# Fitting a helical minibinder to a Cache domain-containing protein

A tryptophan on a β-strand marked the binding site on the target, a Cache domain-containing protein from a Rhodocyclaceae bacterium. The site also included an N-terminal helix and several loops bearing charged side chains.

Target sequence: MSTWKTLAIAATLGLSALSATAGQMQPQKDAQGFSVYRSAPGKADQLLDRAIEYMQDNSTERAFAAFNNQAGSFHDNDLYVFVVGINDGVMHAYGGAPEAIVGENVLELKDAAGKPIVQAMLETLKREEQGQVDYVWLNRVTNKVEPKTTVVRRVGDYMVGVGYYTLGH

Starting binder, 68 residues with three helices: EKYYDRFARVFPRFIEDPDNEEEYDDEAEELIELFEENKEEFREEFGGNFFLVAVAISLIRKMLERRR

Modelled complex:
């Protein structure tokens, strides 16, 4: 609705594309094998597959608790799982910051550039079991808003997603 | 705009160099308290961007916790 507020939020949060270009954000590995700041797309795909298998093998209550556990096996540096109810738009799991968003209706959620992310994701799933959406989002490892690609898949009445940040790829 | 101005002042300063600017910790804590006490007003003011702001506040909170 308010275009100036969307632009102001993007400016406030500082889209990180320019910073990453200027700074070469990826650290060189030392003899100790320091971690990368942005996981490869293949790792995101593997996490999504594992999350879906877990949902198929467990109750939704147990699966959502596991995805929301930031000390658990479904949280890996910049990778985490989220789940939105397809019919009600409620965020059931959000491994990036569960306390900030779980339990809320997120249909109107927008990124810093004003993109209605959840609506775009749900649209991709109307005719396919899996979809992909590009947007910008806060990277909790770099503390910057960065370009992100998220793969989503329909599992029963839920949309399950894992995203990866694309700078430096 | 009322809560936007507070958020816009605090978040960039706190994030750009979080390790050497304890000067902003008090403002960051005030922003967190303002958010927690006024969530409905933040929802109204930020609309669909409320959730990005909530995630940003969560990041600020975690960064403050690491300083202690």
């Amino acid at each position: 609705m308010s275009t100036w507020k969307t632009l102001a939020i993007a400016a406030t949060l500082g889209l990180s594309a320019l910073s990453a270009t200027a700074g070469q954000m990826q650290p060189q590995k030392d003899a100790q094998g320091f971690s990368v700041y942005r996981s490869a797309p293949g790792k995101a795909d593997q996490l999504l597959d594992r999350a879906i298998e877990y949902m198929q093998d467990n109750s939704t209550e147990r699966a959502f608790a596991a995805f929301n556990n930031q000390a658990g096996s479904f949280h890996d540096n910049d990778l985490y799982v989220f789940v939105v109810g397809i019919n009600d738009g409620v965020m059931h799991a959000y491994g990036g910051a569960p306390e900030a968003i779980v339990g809320e209706n997120v249909l109107e959620l927008k990124d810093a550039a004003g993109k209605p992310i959840v609506q775009a994701m749900l649209e991709t799933l109307k005719r396919e079991e899996q979809g992909q959406v590009d947007y910008v989002w806060l990277n909790r490892v770099t503390n910057k808003v960065e370009p992100k690609t998220t793969v989503v898949r329909r599992v029963g009445d839920y949309m399950v997603g894992v995203g990866y940040y694309t700078l430096g790829h | 705009e009322k809560y936007y101005d507070r958020f816009a002042r605090v978040f960039p300063r706190f994030i750009e160099d979080p390790d050497n600017e304890e000067e902003y910790d008090d403002e960051a804590e005030e922003l967190i308290e303002l958010f927690e006490e006024n969530k409905e007003e933040f929802r109204e003011e930020f609309g669909g961007n409320f959730f990005l702001v909530a995630v940003a506040i969560s990041l600020i909170r975690k960064m403050l916790e690491r300083r202690r």

All structures were computed, and the effect of each change was deduced from the predicted interface rather than measured. Each mutant was built on, and compared with, the best design so far, called the template. Residues belong to the binder unless marked as the target's.

## The N-terminal helix and the hydrophobic surface

E45Y/F51L greatly reduced predicted binding. In the template, the backbone of E45 in helix 2 hydrogen-bonded to target K5, while F51 in helix 3 lay against target I101, E104, V106 and L109. The mutant could not be placed reliably, so its contacts offered no explanation.

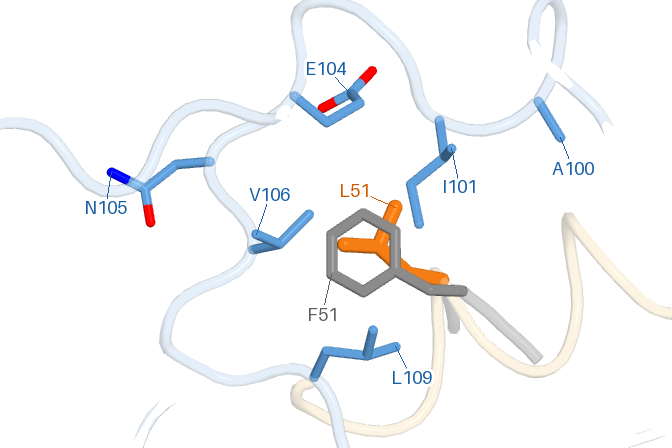
F51L is shown with the old side chain in gray, the new one in orange, and target residues including I101, E104 and L109 in blue. These views use one predicted model apiece and draw its polar contacts as dashes; the text goes by what most predictions agree on, which may be fewer bonds.

Y4E/A8E, in helix 1, was predicted to weaken binding. Y4 had contacted target A8, I9 and T12, and binder A8 had rested on target T12. The binder shifted, leaving both glutamates near target S2, and F7 and F11 lost target L13. Added negative charge may have suited this largely nonpolar helix poorly.

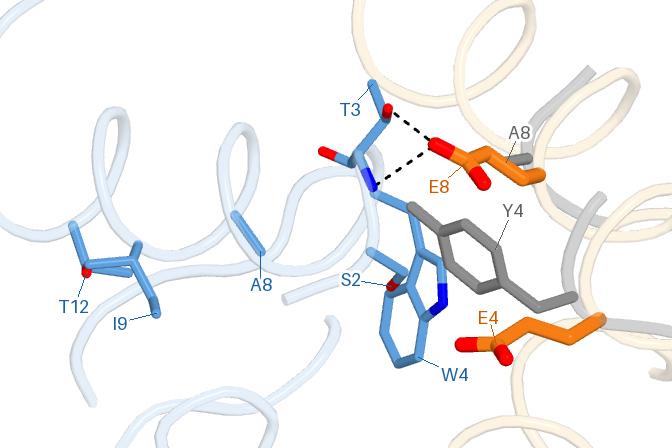
Y4E/A8E is shown with target S2, T3, W4, A8, I9 and T12.

For F46L/V55A, the predicted effect was strongly negative. F46 in helix 2 had covered target I9, and V55 in helix 3 had met target Y94. Shrinking both probably removed useful hydrophobic packing, although no dependable complex emerged to confirm this.

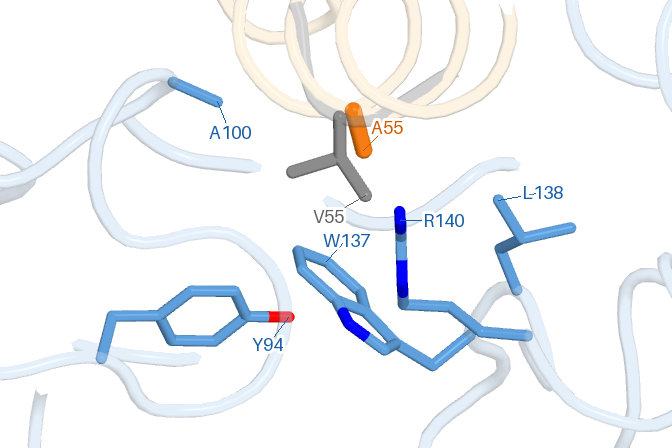
V55A is shown with target Y94, A100 and W137.

F51I/L52I sharply reduced predicted binding. L52 had sat among target L13, A112 and W137, and the mutant's placement was again uncertain. Isoleucine branches close to the backbone, so two adjacent copies may have fitted poorly in helix 3 despite being hydrophobic.

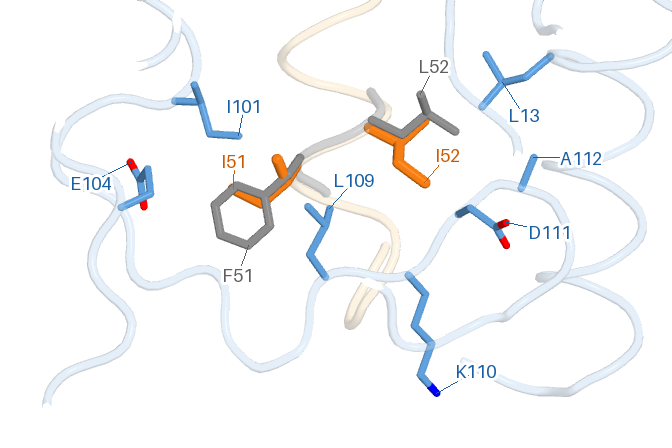
F51I/L52I is shown with target L13, I101, L109 and A112.

I15Q/F51G improved predicted binding and became the template. I15 in helix 1 had simply leaned on target N143, whereas the glutamine amide hydrogen-bonded to the backbones of target L13 and N143. Glycine gave up most packing at position 51, but F50 now reached target E104 and F11 reached target L138. Either the new bonds or the removal of bulk could have helped.

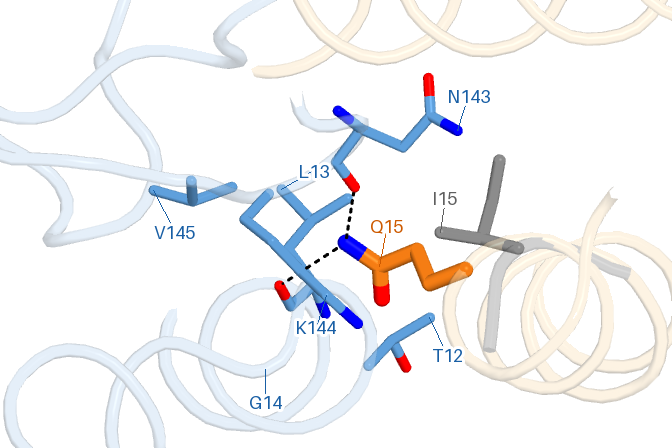
I15Q is shown with target L13, N143, K144 and V145.

E45R/F46Y/L52A was predicted to weaken binding greatly. Position 45 stayed peripheral and Y46 still met target I9, but A52 retained only target W137, losing target L13 and A112. The binder moved and Y4 lost contacts, possibly because alanine left a hydrophobic space underfilled.

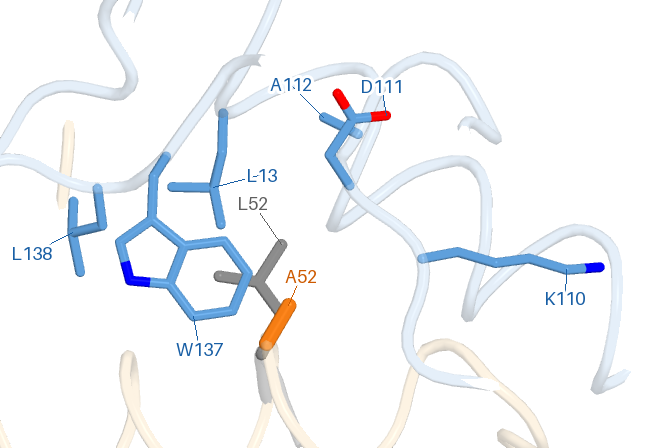
L52A is shown with target L13, A112 and W137.

## Helix 1 and the neighboring loops

Y4A/P18V left predicted binding essentially unchanged, and the template was kept. Alanine gave up the tyrosine's contacts with target A8, I9 and T12, while loop position 18 lost a glancing contact with target N143. The tyrosine appeared dispensable, although a new salt bridge from E1 to target K5 may have compensated.

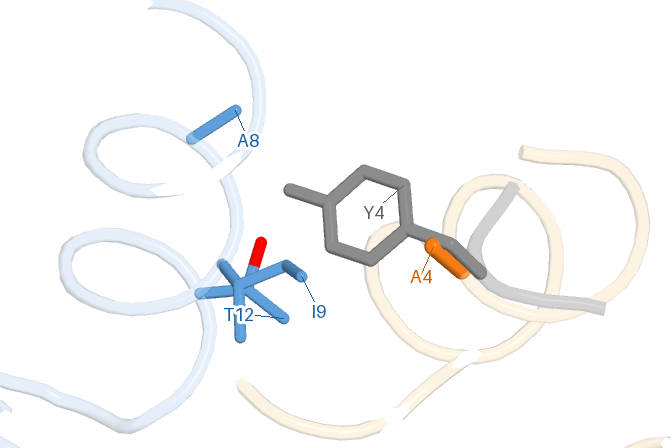
Y4A is shown with target A8, I9 and T12.

The predicted effect of P12N/N49Q was positive, and both changes were carried forward. Position 12 lost its packing against target T12, while position 49 in helix 3 exchanged contact with target I9 for a hydrogen bond to the backbone of target D111. Glutamine's extra length may have brought that loop within reach, and removing proline may have relaxed helix 1.

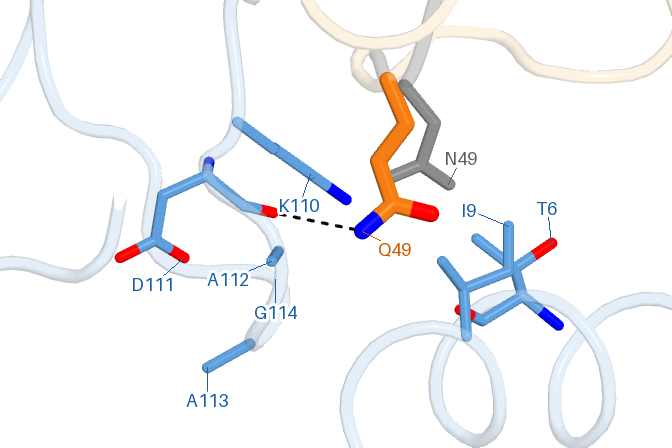
N49Q is shown with target I9, K110, D111 and A112.

With Y4R/D17N/E37K, predicted binding was about the same, so the template stood. The binder shifted, position 4 moved its hydrogen bond from the backbone of target I9 to that of target T12, and F46 lost target I9. Positions 17 and 37 had no lasting target contact before or after.

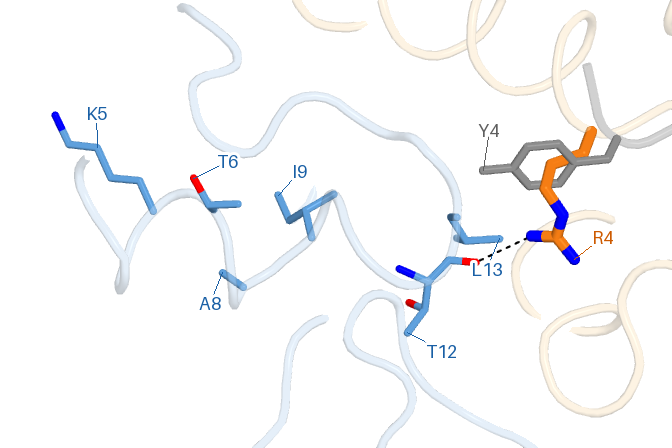
Y4R is shown with target A8, I9 and T12.

## The strand edge and its surroundings

D17N/M63Y also left predicted binding unchanged and was not retained. Neither loop position 17 nor position 63 in helix 3 engaged the target consistently in either design, which probably explained the tolerance.

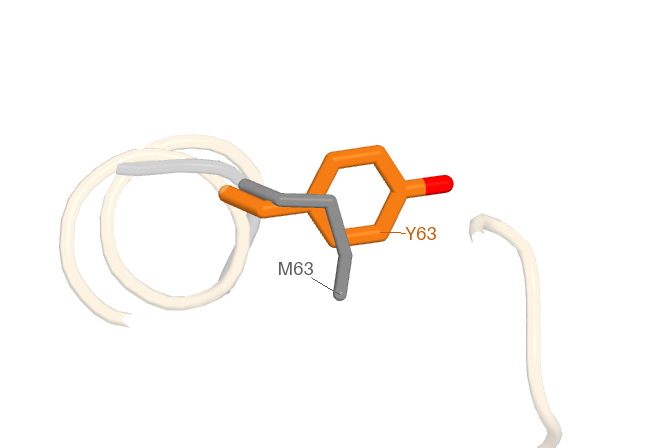
M63Y is shown with no target residue near enough to draw.

F11L/L59N had a neutral predicted effect and was set aside. L11 kept target L13 and gained target T12, but lost the phenylalanine's reach to target L138 and V145. In helix 3, N59 traded packing against target L138 for hydrogen bonds to target N143 and the backbone of target R140. Gains and losses apparently balanced.

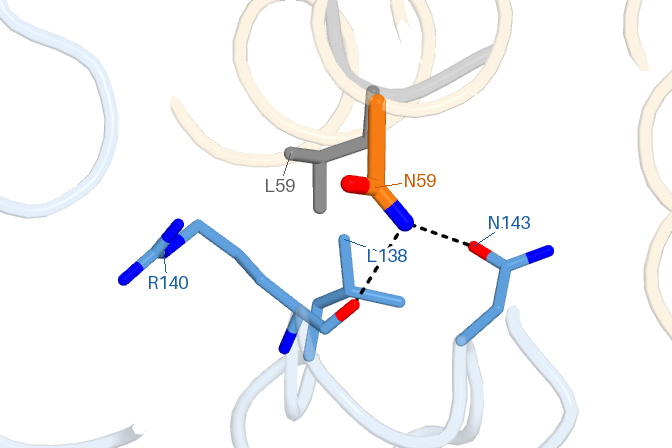
L59N is shown with target L138, R140 and N143.

Q15H/G51Q reduced predicted binding. Q15 had by now been hydrogen-bonding to target K144 and V145, whereas histidine bonded to the backbone of target N143. Q51 pressed against target I101 and L109, which glycine had only grazed, but F11, F14 and A54 lost contacts. Filling that space may have disturbed the fit elsewhere.

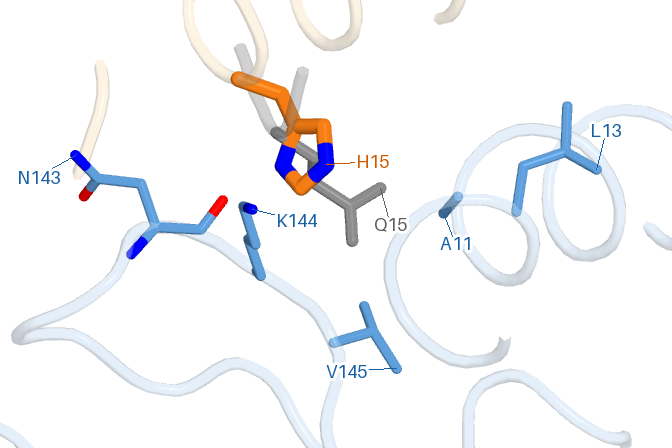
Q15H is shown with target N143, K144 and V145.

For Y4E/E16D/F46H, the predicted effect was strongly negative. E4 lost the tyrosine's hydrogen bond to target I9, while position 16 still only brushed target K144. H46 kept target I9 and added target W4 and T6 as the binder shifted. The accompanying loss of strand contacts by F11, F14 and Q15 plausibly outweighed those gains.

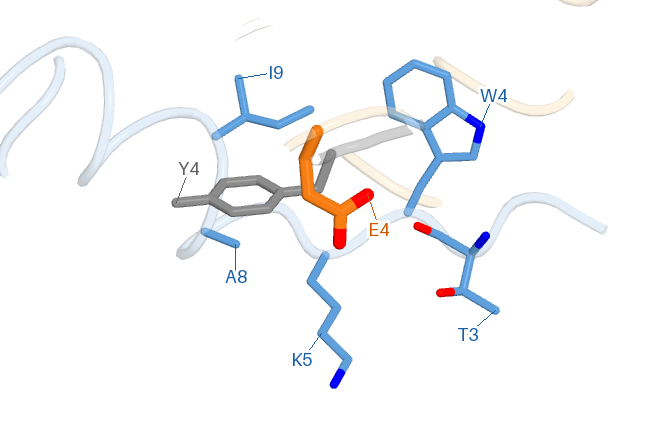
Y4E is shown near target W4, A8 and I9, with the old binder superimposed on the new pose.

Predicted binding was unchanged by Y4R/D5E, and the template remained. Arginine again bonded to the backbone of target T12 in place of the tyrosine's bond to target I9, apparently an even exchange. Neither acid at position 5 held a target contact.

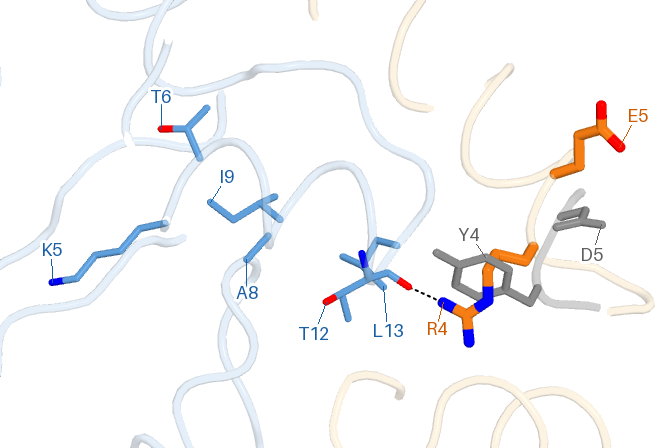
Y4R/D5E is shown with target K5, I9 and T12.

## Helix 3 and the interface rim

F14V/G48A was predicted to weaken binding. Valine in helix 1 scarcely reached target N143, where phenylalanine had packed. A48, in the loop before helix 3, preserved the backbone-to-backbone hydrogen bond with target K110 and added packing there. The cost could have come from the lost ring or from restricting a flexible glycine.

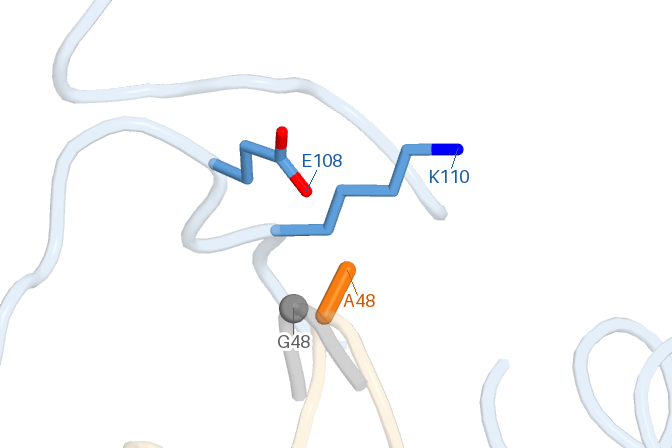
G48A is shown with target E108 and K110.

D17N/L52F/L59E was predicted to strengthen binding and became the template. F52 kept the leucine's contacts with target A112 and W137 and extended to target L13 and V145, suggesting that the ring better filled the space between helix and strands. N17 gained a hydrogen bond to target N143, while E59 packed against target L138 and R140 as leucine had. D17N had appeared earlier in neutral mutants, but no change could be credited alone.

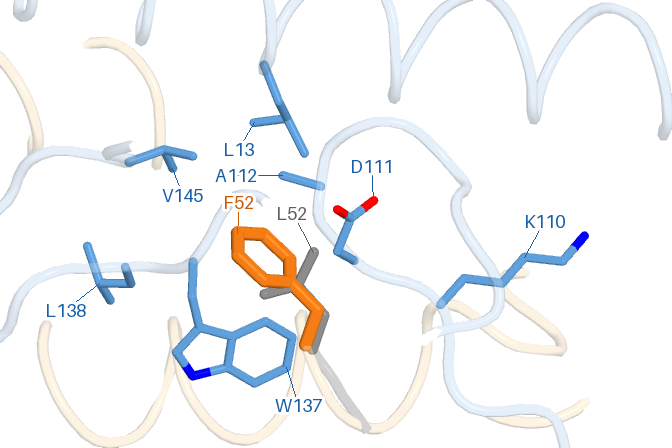
L52F is shown with target L13, A112, W137 and V145.

Q15F/E59L reduced predicted binding. Position 59 kept the same partners, whereas F15 exchanged hydrogen bonds to target K144 and V145 for packing against target L138 and N143. F14 and N17 lost their contacts there, so the new ring may have displaced its neighbors as well as removing a useful amide.

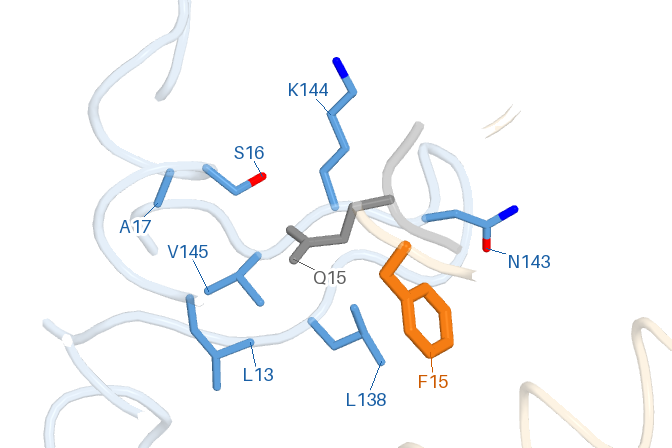
Q15F is shown with target L138, N143, K144 and V145.

Y4R/M63Y left predicted binding about the same and was not adopted. Arginine replaced the tyrosine's contacts at target A8 and I9 with a bond to the backbone of target T12, and Y63 only skimmed target N143. Both positions again seemed tolerant of these side chains.

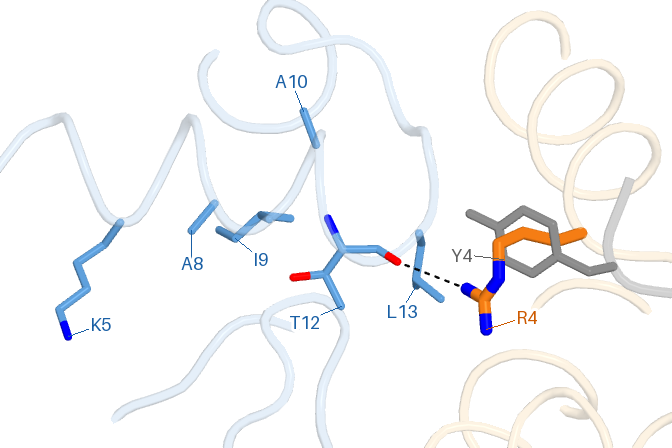
Y4R is shown with target A8, I9, T12 and L13.

## The whole interface

The best design carried P12N/I15Q/D17N/N49Q/F51G/L52F/L59E. Its predicted binding was greatly improved over the start, and its interface was modelled with confidence.

Final sequence: EKYYDRFARVFNRFQENPDNEEEYDDEAEELIELFEENKEEFREEFGGQFGFVAVAISEIRKMLERRR

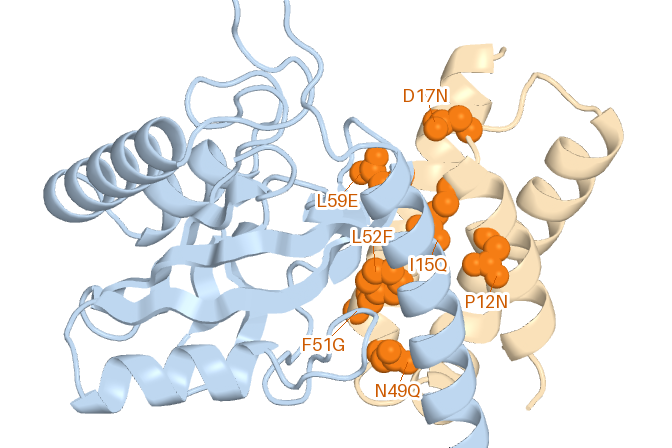
The final complex is shown with the target in pale blue, the binder in pale orange, and side chains that differ from the start as orange spheres.

Because changes always came in groups, preferences at single positions remained inferences. The predictions favored a large hydrophobic residue at position 52, ideally phenylalanine, against target L13, A112, W137 and V145, supported by F11, F14, F46 and V55. Around this core they favored amides: Q15 and Q49 for the target's backbone, and N17 for target N143. Glycine suited positions 48 and 51, and the favored designs dropped the proline at 12. Position 59 accepted leucine, asparagine or glutamate, position 11 accepted leucine, and position 4 accepted tyrosine, alanine or arginine.

The predictions disfavored combinations that put glutamate at 4, a ring at 15, or alanine or isoleucine at 52, as well as those that replaced F46 or shrank F14 or V55.